The binder covers a stretch of a betaproteobacterial N-acetyltransferase where strands, helices and connecting loops meet. Arginine and lysine line much of this surface, with tyrosine rings exposed among them.

The target sequence is: MVKPTAPWTSCDIRSLRRSDKARYLAAVHARWSVFRTWLDLPRTEADFDRWIGDIRSSKDKVFAIWRTQPRQLAGIVELRGVWHENFKNCYIVYYAFEGHEGLGLISHGVRYACRYAFEKLRLHRLEANIQPDNLASKKLAMNCGFRFEGLSPKMLKYGGKWRDHERWARLQDQ

The starting design, a minibinder of 81 residues, is: MTRKEVIKKFLKRLEKGNLTPEELESAQSQFSKELLGSEDNDEALNFEIIDELEDALDGEGEYTEEEIKKAIKILKKYLKQ

Predicted starting complex, target first:
Amino acid sequence: MVKPTAPWTSCDIRSLRRSDKARYLAAVHARWSVFRTWLDLPRTEADFDRWIGDIRSSKDKVFAIWRTQPRQLAGIVELRGVWHENFKNCYIVYYAFEGHEGLGLISHGVRYACRYAFEKLRLHRLEANIQPDNLASKKLAMNCGFRFEGLSPKMLKYGGKWRDHERWARLQDQ
Amino acid sequence: MTRKEVIKKFLKRLEKGNLTPEELESAQSQFSKELLGSEDNDEALNFEIIDELEDALDGEGEYTEEEIKKAIKILKKYLKQ
């Protein structure tokens, strides 16, 4: 079997900027019918402005993954709810935009975010909460060194329903 | 390349000037990749440098002269330790 070129070697990862607003919102809107079941994402300019302001006033971090040829916003990796003290944990959220799924781009971004969380933020643990039927997200978590810990029934409300989530975690030394 | 060699390379590029927003974004991305792959990689320090530069160059798609001056000051700080 011929392996495809690794597209993540031709992508850039950087912090999400205020100037990314139009491209971000367009990308969210293009896949909202898919996203609304899994995630609660900014959908209006006001939502985005509030979100980016909250990020800049907190220890949260949002990385944007850009393909370079052509230049396209391919995905997002978020580190949220950074807690130090005796927990040293944050949540990780990740998603690909339409046309950028299954290419290893988000896996590359998640690994980059893990390095940032463990080395810069000095965290011990990252937690991903993934709906049981989101098989792509679970496969990505597993490939990035996350391990299943358990099920939280009706944990989060998406698409008008309280949804079960699986807890997947990665520890610094694992 | 060492961390300081990577920093010097980017600093010289900024001091030379005449960068379009696209060229600056590309140079900043290359800097980040080279820094995180440097021979004397200290990832905590390298991410700190990247974060400071991103904060300074948060120009809403326009990289003002003042933002570039801030980035230069940051780079010079890390050359001196």

All structures and outcomes here are computed predictions, and none has been tested at the bench.

The binder's second helix sets E25 among the target's R14, R17 and R71, S29 and K33 against the target's D12, and L36 against the target's Y112. Its third helix runs past the target's R115, Y116, E119, K120 and K61, and the following loop reaches the target's R17, R18 and R56. Every swap is made in the binder, and each variant is judged against the template, meaning the best design so far.

The E54K variant is predicted to bind far less avidly than the template. In the binder's third helix, E54 forms a hydrogen bond with the target's S15 and a salt bridge with its K61. With lysine there, the binder has no reliable modelled placement, so we cannot inspect new contacts. A reasonable inference is that reversing the charge turns attraction to this basic patch into repulsion.

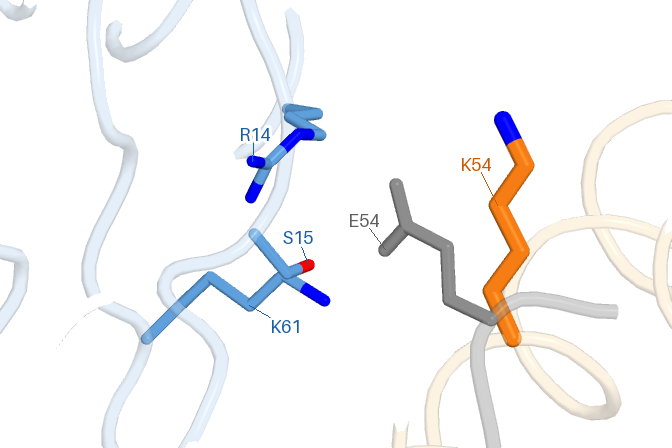
E54K beside the target's R14, S15 and K61, with the old side chain in gray, the new one in orange and target residues in blue. Throughout, dashed lines are the polar contacts of just the one model drawn; the text goes by what most predictions agree on, which may be fewer bonds.

Upon E48Q, the complex is expected to form about as readily as before. E48, also in the third helix, rests against the target's K120 and pairs with its charge. Glutamine has nearly the same shape, keeps that contact and replaces the salt bridge with a hydrogen bond. A neutral polar link seems sufficient in this setting, and the template stays unchanged.

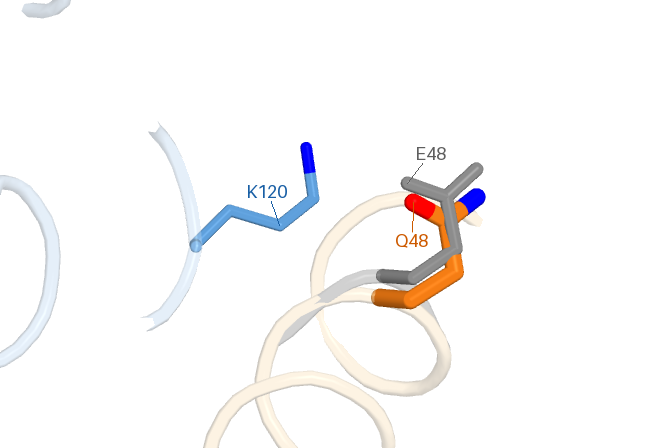
E48Q beside the target's K120.

The predicted effect of E54R on binding is a large reduction. Again the glutamate that engages the target's S15 and K61 is gone, and no dependable arrangement of the complex emerges. Arginine offers more hydrogen-bonding possibilities than lysine but shares its charge, which is probably the common difficulty.

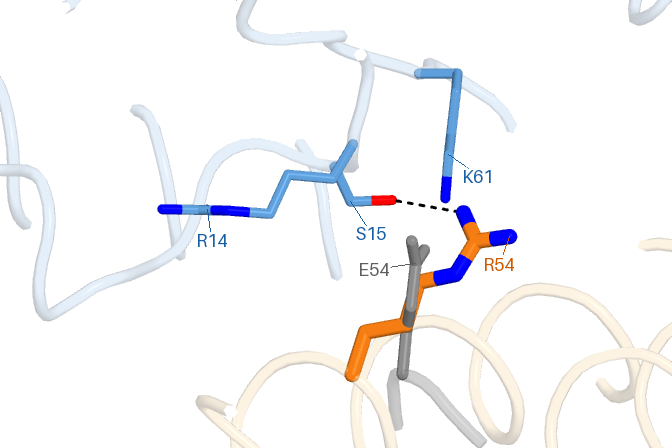
E54R with the target's R14, S15 and K61.

E48D/L57F makes predicted binding stronger. The shorter aspartate preserves both the contact and the salt bridge with the target's K120. Toward the end of the third helix, L57 has no lasting partner, whereas phenylalanine just reaches the target's R17. Nearby, the binder's E54 trades its salt bridge to the target's K61 for one to R17, and lies against S15 without the earlier hydrogen bond. The binder's E25 settles against the target's R14, and its E43 is no longer close to the like charge of the target's E119.

Since the swaps arrive together, we cannot assign the gain to either. Both are carried forward in the new template.

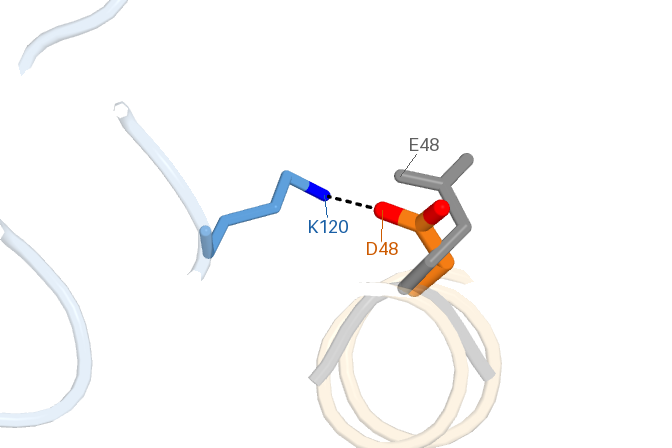
The E48D swap of E48D/L57F, beside the target's K120.

With E54D in place, the binder is expected to bind as before. Aspartate retains the glutamate's contact with the target's S15 and its salt bridge to R17, and adds hydrogen bonds to the serine's side chain and backbone. Those additions bring no evident benefit, so the template keeps E54. Taken with the lysine and arginine variants, this suggests that charge matters more here than exact length.

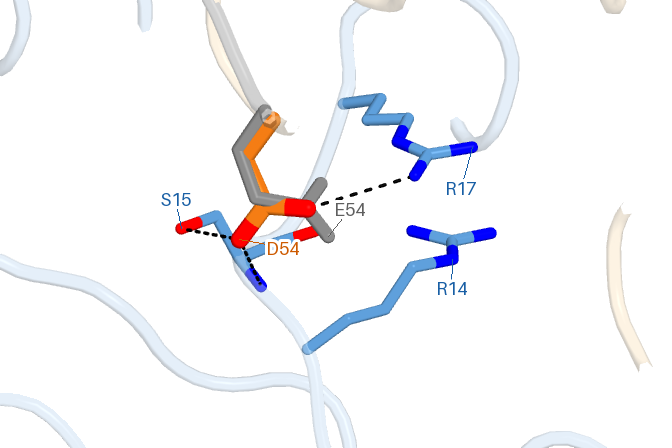
E54D among the target's R14, S15 and R17.

The Q28Y variant is predicted to bind more avidly than the template. Q28, in the second helix, makes a hydrogen bond to the target's R17. Tyrosine gives this up and only grazes the target's R14 and R17, so its own contacts hardly explain the gain. However, the binder's F57 now lies properly against R17. Aromatic rings suit the flat, charged end of arginine, and the tyrosine may help indirectly by favoring that arrangement. Y28 joins the template.

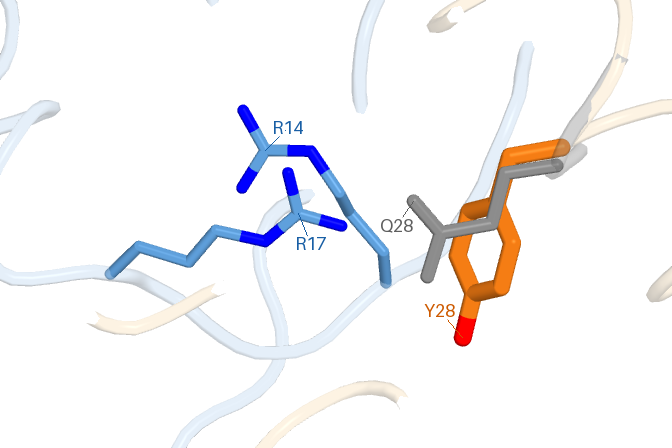
Q28Y near the target's R14 and R17.

Upon D51I, the complex is predicted to form much less readily. D51, in the middle of the third helix, makes salt bridges to the target's K61 and K120, and both touches and hydrogen-bonds to its Y116. The isoleucine variant cannot be placed on the target with any certainty. A branched hydrocarbon can neither balance the lysines nor accept a hydrogen bond from the tyrosine, so it presumably leaves this polar cluster unsatisfied.

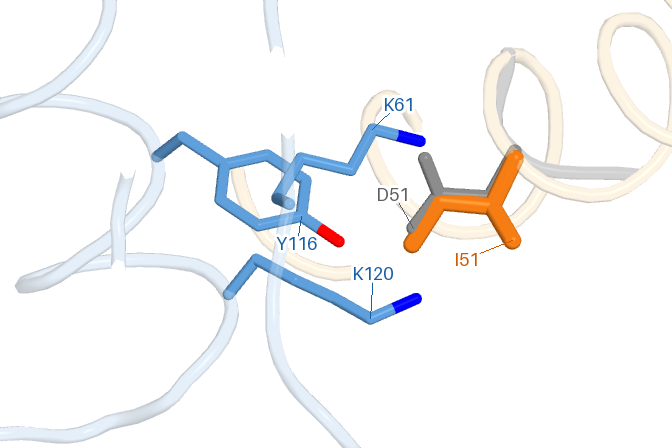
D51I laid onto the template's pose, with the target's K61, Y116 and K120.

The computed effect of F47I on binding is a steep reduction. F47, a helical turn away from D51, nestles among the target's Y112, R115, Y116 and K120. Isoleucine reaches only Y116 and K120. The binder also loses the close fit of S29 against the target's D12, the contact of L36 with Y112, and the hydrogen bond from L36's backbone to R115, while its E43 approaches the like-charged E119. Hydrophobicity alone is apparently insufficient: the broad ring seems to fill this site and help seat the neighboring helix.

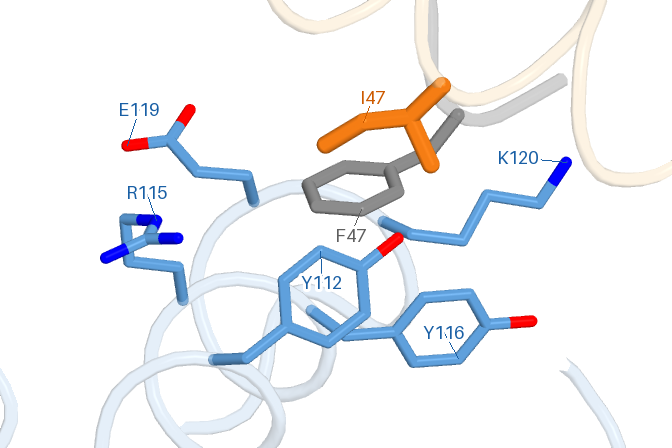
F47I amid the target's Y112, R115, Y116, E119 and K120.

Y28K/Y63Q makes predicted binding much weaker. At binder position 28, a lightly touching ring becomes a positive charge close to the target's R17. In the loop after the third helix, Y63 lies against that same arginine and hydrogen-bonds to it, whereas glutamine finds no stable partner. The binder's F57 loses its hold on R17 too, and the L36 backbone bond to the target's R115 disappears. Repulsion and the loss of aromatic contact are both plausible causes, and this pair cannot separate them.

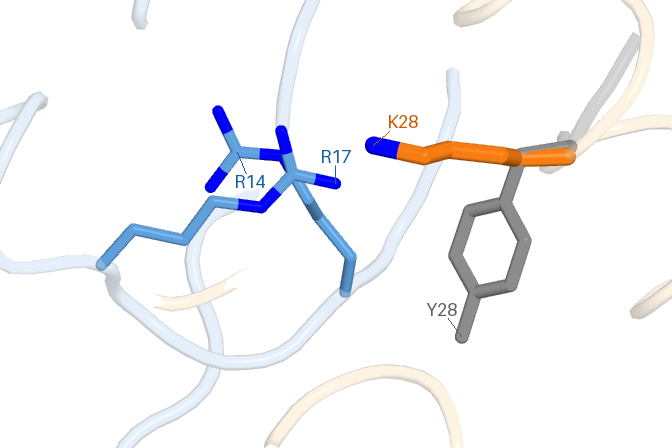
The Y28K swap of Y28K/Y63Q, near the target's R14 and R17.

Carrying E60A, the binder should bind about as it did before, according to the prediction. In the starting design this loop glutamate forms a salt bridge with the target's R18, but in the current template it only brushes R18 and S19. Alanine still skims S19, so there is little to lose. The value of a residue depends on its present surroundings, and this swap is not adopted.

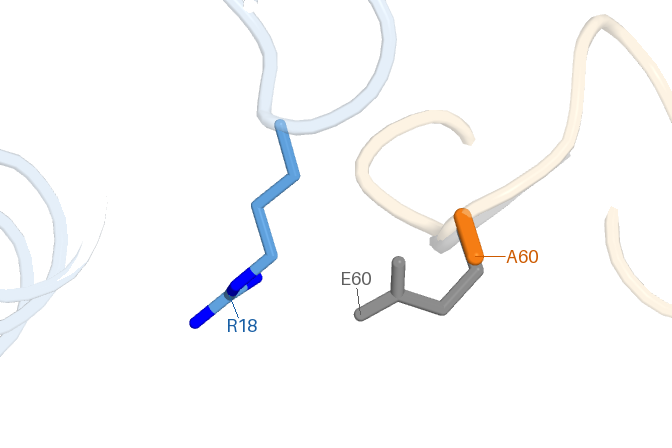
E60A near the target's R18.

The D51E/E54Y variant is expected to bind far less avidly than the template. The longer glutamate at binder position 51 keeps the salt bridge to the target's K61 and the contact with Y116, but loses the K120 salt bridge and the hydrogen bond to Y116. Y54 spreads across the target's S15, L16, R17 and R56, hydrogen-bonding to R56 and the L16 backbone, while giving up the salt bridge to R17. The binder's D55 gains a salt bridge to the target's R56, and its F57 comes away from R17.

Either swap could be responsible. The new contacts look generous, yet they apparently fail to repay the disruption of the existing network.

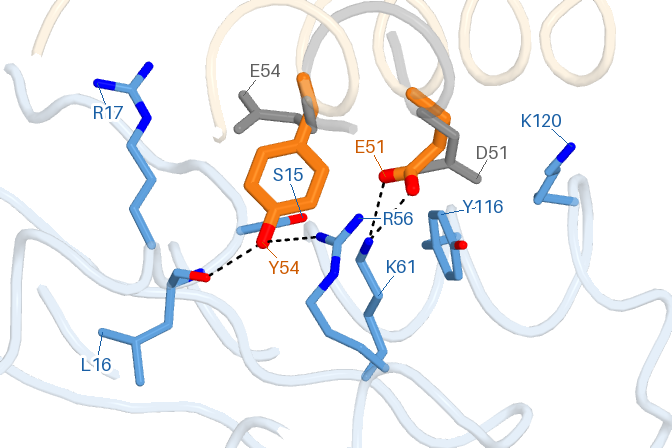
D51E/E54Y with the target's S15, L16, R17, R56, K61, Y116 and K120.

Upon E25W, the modelled complex forms less readily. E25, in the second helix, makes salt bridges with the target's R14, R17 and R71. With tryptophan the binder shifts position, and the new ring lies against the target's K59, K61 and L121, with a hydrogen bond to the K59 backbone. The binder's S29 loses its fit against the target's D12, as does F57 against R17. We can infer that the acid helps hold the binder in register at the arginine cluster.

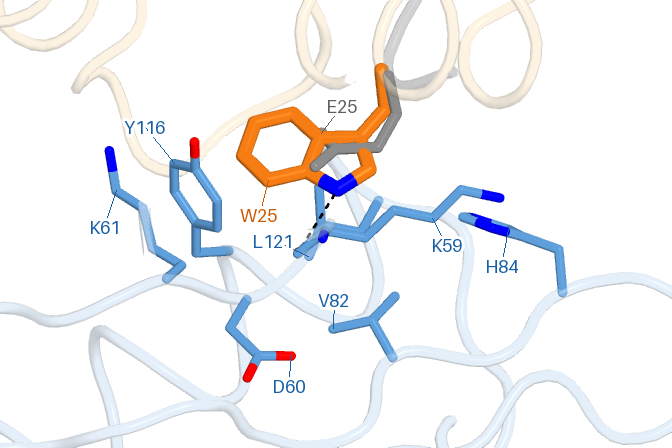
E25W with the earlier binder laid onto the new pose, near target residues including K59, K61 and L121.

The expected effect of L36Y/F57E on binding is a marked reduction. Tyrosine at binder position 36 hydrogen-bonds to the target's Y112, but the leucine's snug contact with that ring and the backbone bond to R115 are lost. Glutamate at position 57 makes only glancing contact with the target's R17, where phenylalanine lay against it, and the binder's E54 loses its salt bridge to that arginine. The blame cannot be divided, but notice that placing an acid near an arginine does not guarantee a salt bridge.

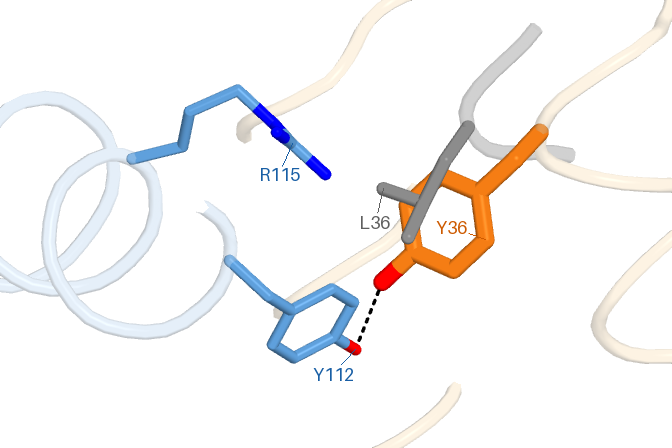
The L36Y swap of L36Y/F57E, beside the target's Y112 and R115.

E43Y makes predicted binding essentially no different. Early in the third helix, E43 forms a salt bridge with the target's R115 and touches E119. Tyrosine lies against both and hydrogen-bonds to R115, although the binder's L36 loses its backbone bond to that arginine. The gains and losses seem to balance, and the template retains glutamate.

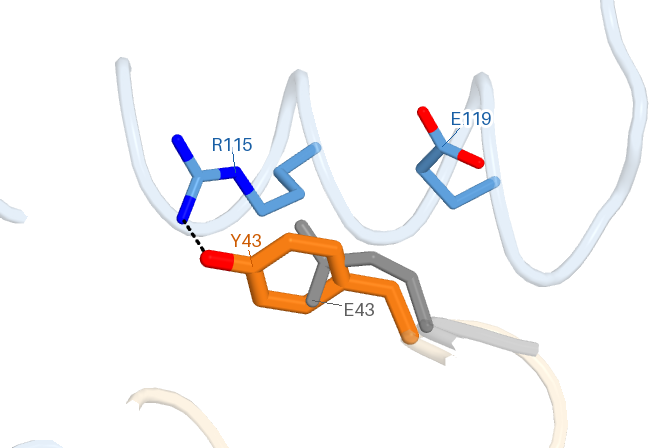
E43Y beside the target's R115 and E119.

With D48Q, the binder is predicted to bind less readily. Glutamine still touches the target's K120, but the aspartate's salt bridge is gone and no hydrogen bond replaces it. Recall that glutamine does form that hydrogen bond in the starting background, where it is tolerated. Both results fit the idea that this position benefits from a polar link to the lysine, which an acid supplies more dependably.

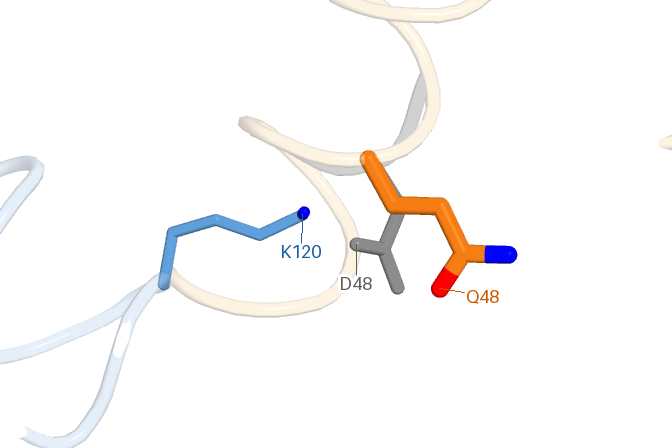
D48Q beside the target's K120.

The E54R variant, now made on the current template, is expected to bind far less avidly. Here the glutamate it replaces rests against the target's S15 and pairs with R17. Once more, no trustworthy placement is found. The swaps adopted elsewhere do not rescue a positive charge at this position, probably because its surroundings remain basic.

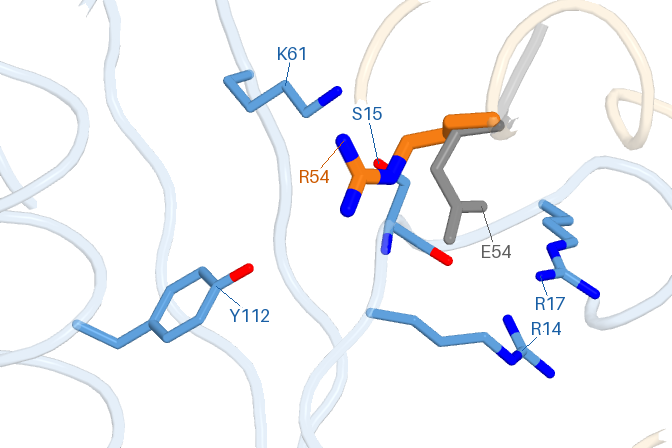
E54R laid onto the template's pose, with the target's R14, S15, R17, K61 and Y112.

The best design overall carries Q28Y/E48D/L57F. It is predicted to bind far better than the starting design, with a confidently modelled interface.

Its sequence is: MTRKEVIKKFLKRLEKGNLTPEELESAYSQFSKELLGSEDNDEALNFDIIDELEDAFDGEGEYTEEEIKKAIKILKKYLKQ

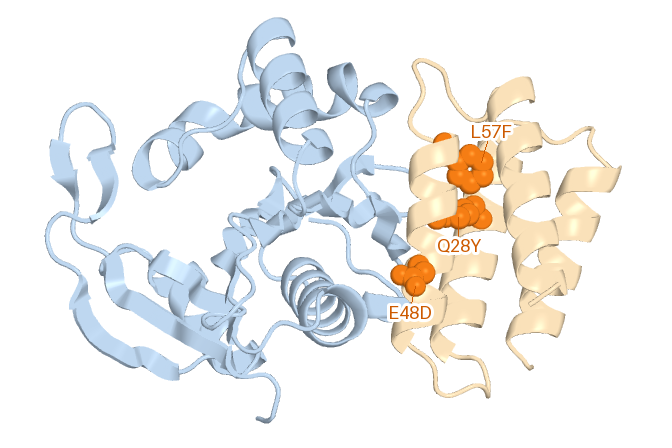
The whole final complex, with the target in pale blue, the binder in pale orange and the side chains that differ from the start as orange spheres.

For this target, the predictions favor a binder that meets the basic surface with well-placed acids and aromatic rings. Among the acids, they favor glutamate at binder position 25 for the target's R14, R17 and R71, aspartate at 51 for K61, Y116 and K120, and either acid at 54 beside S15 and R17. At position 48 they favor a polar link to the target's K120. Among the rings, the binder's F47 fills the site by the target's Y112 and Y116, and Y28 appears to support the contact of F57 with R17. The predictions also lean toward retaining the binder's F57, Y63 and L36, though each is changed only as part of a pair. Binder positions 43 and 60 have some latitude.

The predictions argue against positive charge at binder position 54, a branched hydrocarbon at 47 or 51, a bulky ring in place of the acid at 25, and added contacts that come at the expense of the arrangement around the target's R17.